# Fitting a minibinder to the Legionella toxin CptA

One face of the Legionella toxin CptA poses an awkward chemical problem. A helix carries greasy side chains right beside charged ones, and the neighbouring strands and loops mix nonpolar surface with polar groups. Covering the grease is favourable, but any polar group that loses its water needs a new partner.

The target sequence is: MLNLSNCMINLDKSAIYVRLASLIYSSVMVVLYYSAWPWFLKLPGFFLLLFLFLRIKATSIPGSCSLLVHTNSNWQLHDVHGQQKTYTKMRVVMSAGLFFLVEFSHEKQRKLVVIFSDQISKKDFRLLNVIGKVN

The starting minibinder, 70 residues long, is: SPPDELKEYRKQADEVIEELKKGPSMENMQKLADIYLAVDKIEASPEDFEEQENLKQKIKNIFREIQFPN

Every structure here is modelled, so each effect on binding is a prediction rather than a measurement. Each variant is built on and compared with the template, meaning the best design so far.

## Along the target's helix

How does D34E affect the thermodynamic favourability of binding? It is predicted to stay about the same. On binder helix 2, the aspartate forms a salt bridge with target R126. Glutamate keeps that bridge and also leans against the arginine, with a shift in pose. Either acid seems to serve, and the template keeps D34.

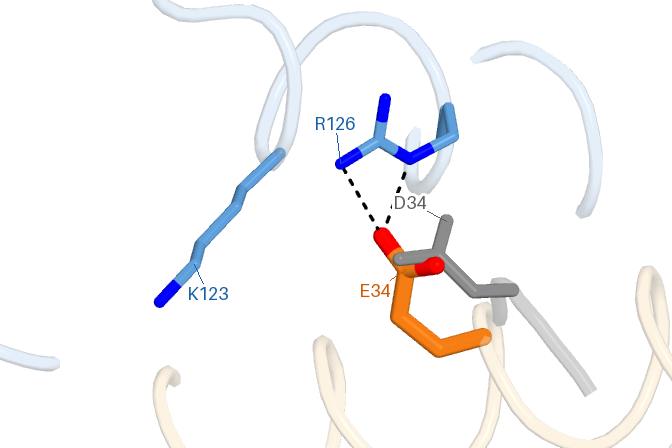
D34E near target K123 and R126, with the old side chain in gray, the new one in orange and target residues in blue. Only one of the repeated predictions is pictured each time, with dashes for its possible hydrogen bonds; the description keeps to bonds found in a majority of the models.

Does the F63M variant retain less affinity than the template? Yes, it is predicted to retain less. From binder helix 3, the phenylalanine rests on target L127 and V130. The methionine variant cannot be placed reliably, so its contacts are unknown, but a rigid ring may cover this nonpolar patch better than a flexible chain. F63 stays.

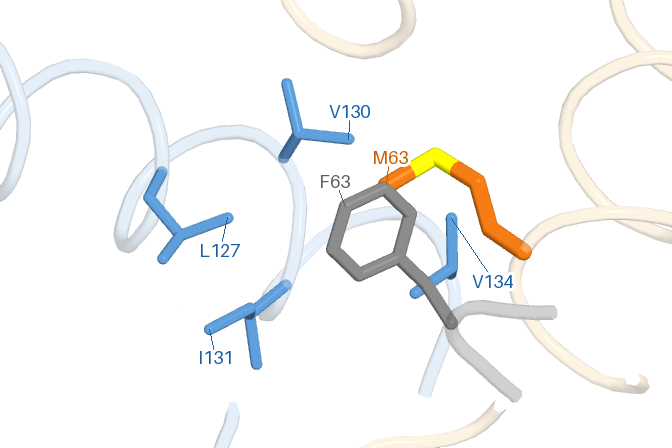
F63M beside target L127, V130, I131 and V134.

In terms of binding, is Q30Y an improvement or a regression? A large predicted improvement. The glutamine, on binder helix 2, touches target K123 and hydrogen-bonds to D124. Tyrosine preserves both interactions and also lies against target D124 and L127, so it probably gains by burying more surface while keeping a polar anchor. This variant becomes the template.

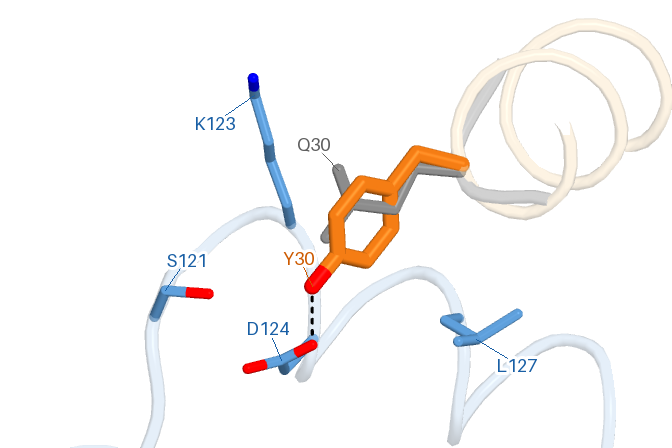
Q30Y with target S121, K123, D124 and L127.

What is the expected affinity change for G23E? A decrease. Binder position 23 lies in the loop before helix 2, and neither residue makes lasting contact with the target, so the contacts do not explain the result. Glycine may allow a backbone turn that glutamate resists. The template keeps G23.

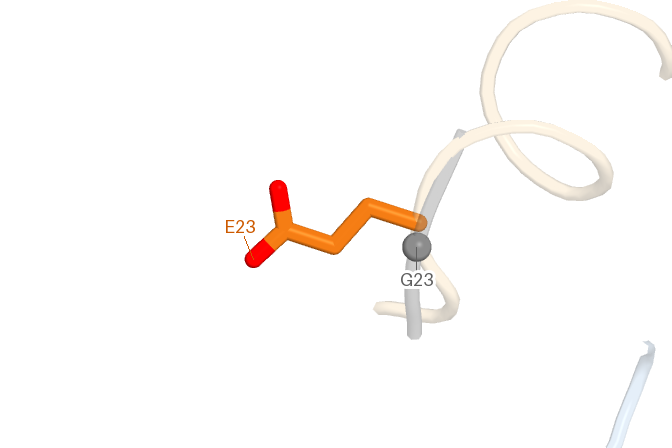
G23E, with the old binder laid onto the new pose and no target residue near enough to draw.

How does A33I affect the favourability of binding? It falls sharply in the prediction. The alanine on binder helix 2 sits against target L127 and V130, whereas the isoleucine variant has no dependable pose. Isoleucine branches right next to the backbone, and that shape may be hard to accommodate where two helices meet. The substitution is dropped.

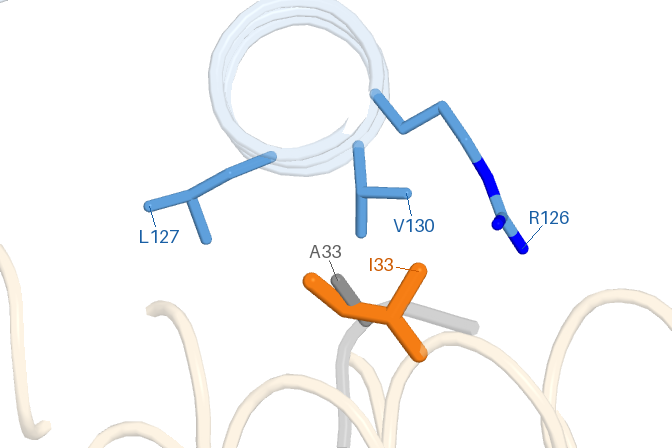
A33I facing target R126, L127 and V130.

## Between the target's helix and strands

Does the Q67F variant retain less affinity than the template? No, it is predicted to hold more. At the end of binder helix 3, glutamine only grazes target M90, I131, V134 and N135. Phenylalanine settles among target C7, H70, W75 and I131, while binder F68 gains contact with target V134. This partly aromatic, largely nonpolar pocket plausibly suits a ring better than an amide. Q67F joins the template.

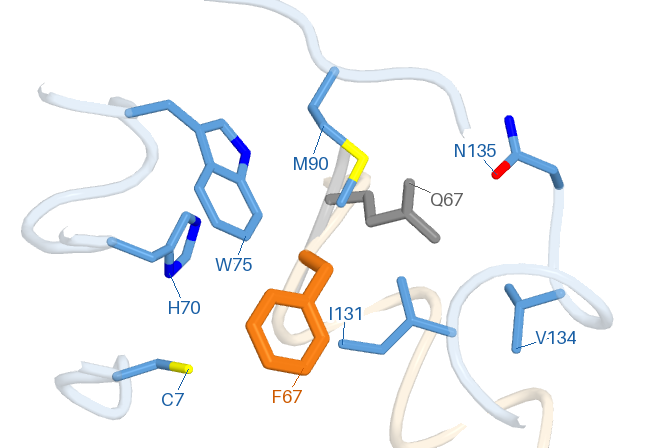
Q67F among target C7, H70, W75, M90, I131, V134 and N135.

## Helix contacts and the rim

Is Y30M an improvement or a regression for binding? A large predicted regression. Methionine still touches target K123 and D124, but loses the tyrosine's hydrogen bond to D124 and its contact with L127. The salt bridge from binder E27 to target K123 also disappears. A purely nonpolar chain seems a poor match for this charged spot, and Y30 stays.

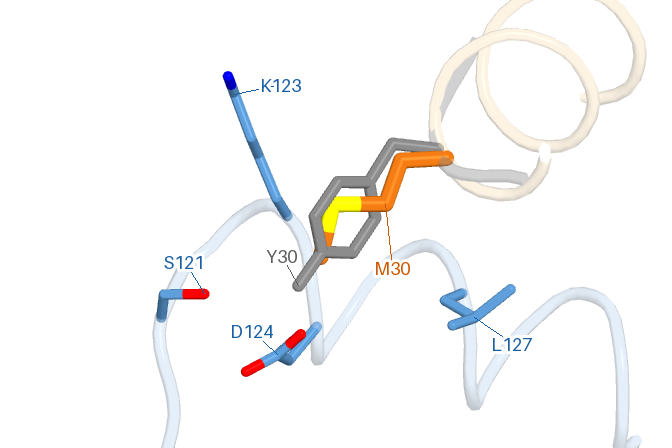
Y30M with target S121, K123, D124 and L127.

What affinity change is expected for Y36Q? None to speak of. The tyrosine on binder helix 2 contacts target V130 and K133. Glutamine reaches only V130, but binder D40 gains a salt bridge with target K133, which may offset the loss. The template keeps Y36.

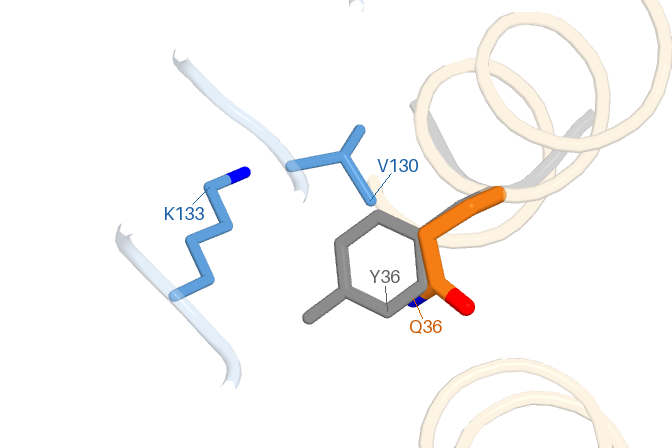
Y36Q beside target V130 and K133.

How does I62M affect the favourability of binding? It is essentially unaffected in the prediction. From binder helix 3, both side chains meet target L2, suggesting that either nonpolar shape will do. Elsewhere, binder M29 gains contact with target L127, and binder P24 loses contact with target S5. The template is unchanged.

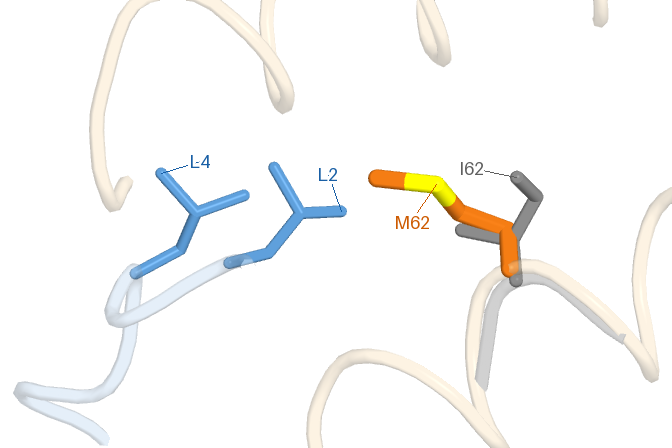
I62M near target L2 and L4.

Does the variant combining Y30R, K60A, F63D and R64H retain less affinity than the template? Yes, far less is predicted. In the template, binder Y30 engages target K123, D124 and L127, binder F63 covers target L127 and V130, and binder K60 and R64 both touch target V134.

The variant's placement is too uncertain to give new contacts. Putting a charged aspartate against nonpolar surface is a likely cost, but the loss cannot be pinned on any one substitution. The set is discarded.

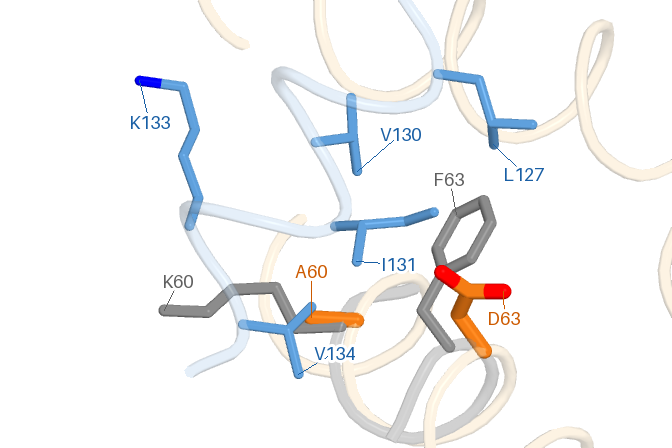
F63D and K60A, laid onto the earlier design's pose, with target L127, V130, I131, K133 and V134.

For binding, is E65A an improvement or a regression? Neither, as it is predicted to perform on par. The glutamate on binder helix 3 lies against target L2, which alanine hardly reaches. That contact appears to be worth little, and the template keeps E65.

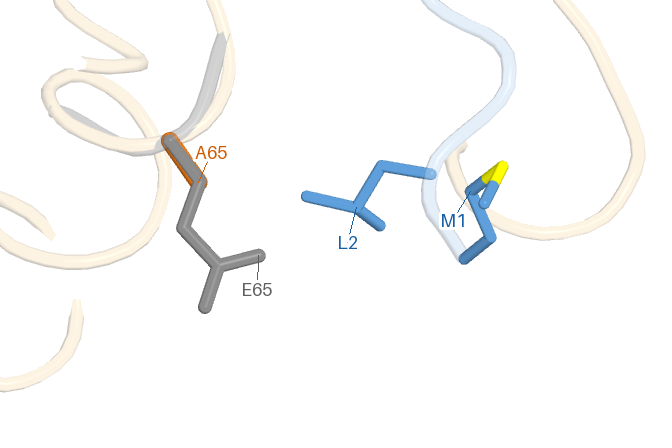
E65A near target M1 and L2.

## Binder helix 2 and the C-terminal end

What is the expected affinity change for M26H, A33S, Y36N and F68Y together? A decrease. On binder helix 2, H26 keeps the methionine's contact with target C7 and adds M8, including a hydrogen bond to its backbone. Binder S33 keeps target L127 but loses V130, and binder N36 only brushes target V130, where tyrosine meets both V130 and K133. In the binder's tail, Y68 keeps target I131, V134 and N135 and hydrogen-bonds to the I131 backbone, but loses M90.

Elsewhere, binder P24 gains target N6, binder F63 gains target V134, and binder R64 trades its packing against V134 for a hydrogen bond to that residue's backbone. The bridge from binder E27 to target K123 is lost. The new hydrogen bonds may not repay the thinner cover over target V130 and M90, though no substitution is tested alone. None is kept.

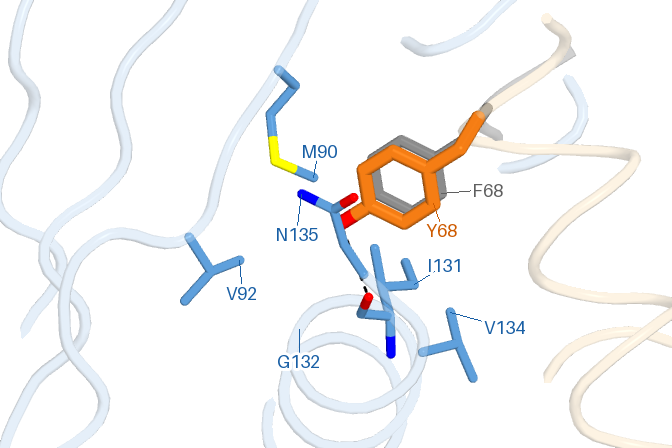
F68Y with target M90, V92, I131, G132, V134 and N135.

How do A33L, K60A, I62M and N70Y together affect the favourability of binding? It is predicted to go up. Binder L33 keeps the alanine's contacts with target L127 and V130 and adds R126. Leucine branches farther from the backbone than isoleucine, which may be why it fits. At the binder's tip, where N70 has no regular partner, Y70 lies against target K89 and hydrogen-bonds to the M90 backbone. Meanwhile, binder A60 all but loses target V134, and binder M62 leaves target L2.

The pose shifts as well. Binder M26 gains a backbone-to-backbone hydrogen bond with target S5 and contact with M8, and binder M29 meets target N6. Binder K21 parts from target L2, binder E27 loses its bridge to target K123, and binder Y30 stops packing against target D124 while keeping the hydrogen bond. The credit belongs to the set, and all four substitutions enter the template.

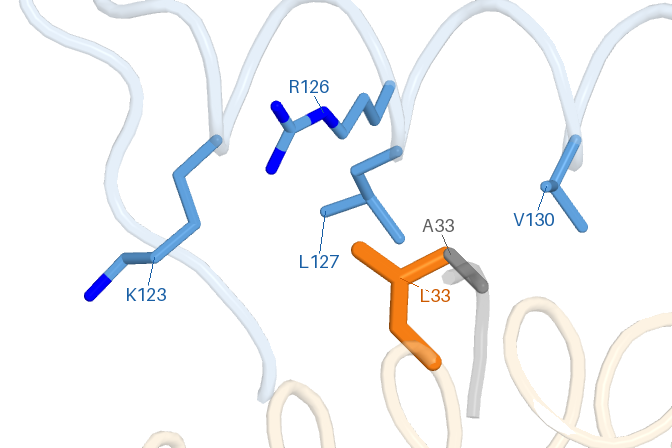
A33L facing target K123, R126, L127 and V130.

Does the F67W variant retain less affinity than the template? Yes, it is predicted to retain far less. Tryptophan touches the same target residues as phenylalanine: C7, H70, W75 and I131. Farther away, binder A60 gains target V134 and binder P69 gains target S73, but binder P24 and M26 lose their hold on target S5, and M26 also loses target M8. The larger ring may lever the binder away from the target's N-terminal stretch. F67 stays.

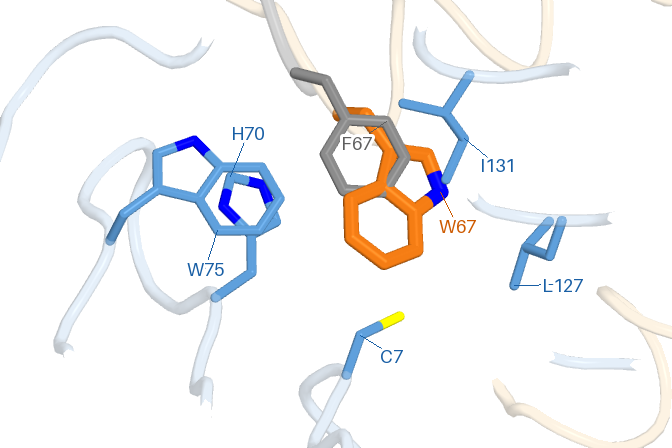
F67W among target C7, H70, W75, L127 and I131.

Is Y30D an improvement or a regression for binding? Neither, with about the same predicted affinity. Aspartate gives up the tyrosine's hydrogen bond to target D124 and its contact with L127, which binder M29 also loses. However, it still touches target K123 and now forms a salt bridge with it. That charge pairing probably compensates in a way methionine cannot. The template keeps Y30.

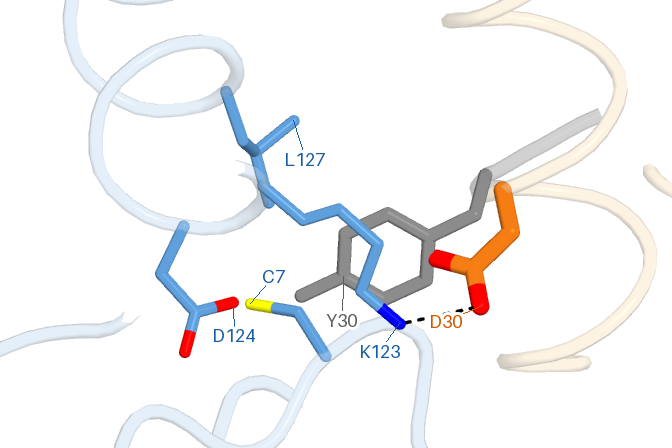
Y30D with target C7, K123, D124 and L127.

What affinity change is expected for F68M? A large decrease. From the binder's tail, phenylalanine spans target M90, I131, V134 and N135, while methionine reaches only N135. Binder F67 gains target L127, but binder M26 and M29 lose their links to target S5, M8 and N6. The broad ring seems to cover this patch and help steady the whole pose. F68 stays.

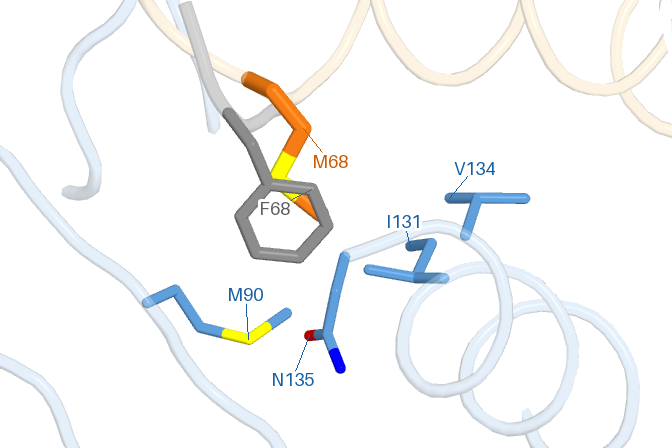
F68M beside target M90, I131, V134 and N135.

## What CptA asks of a binder

The best design overall carries Q30Y, A33L, K60A, I62M, Q67F and N70Y, and its predicted binding is far better than that of the starting design.

Its sequence is: SPPDELKEYRKQADEVIEELKKGPSMENMYKLLDIYLAVDKIEASPEDFEEQENLKQKIANMFREIFFPY

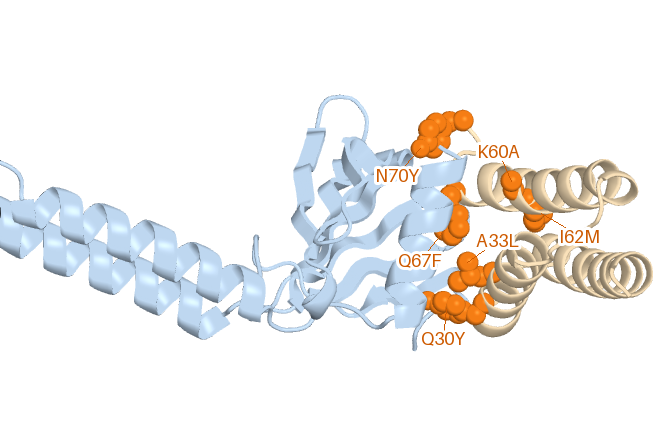
The whole final complex, with the target in pale blue, the binder in pale orange and side chains that differ from the start as orange spheres.

The predictions favour phenylalanine at three binder positions: 63 against target V130, 67 in the pocket of target C7, H70, W75 and I131, and 68 across target M90, I131 and V134. At binder position 30, they favour a side chain that engages the charged end of the target helix, either tyrosine with its packing and hydrogen bond or aspartate with its salt bridge. Binder L33 and Y70 extend the interface, though their support comes only from a combined variant. Binder positions 34, 36, 62 and 65 tolerate the single substitutions tried.

The predictions argue against methionine at binder positions 30, 63 and 68, isoleucine at 33, tryptophan at 67 and glutamate in place of the loop glycine at 23. Extra bulk or grease is not enough for this site: the favoured designs match each nonpolar patch in shape and offer a polar partner to the charges beside it.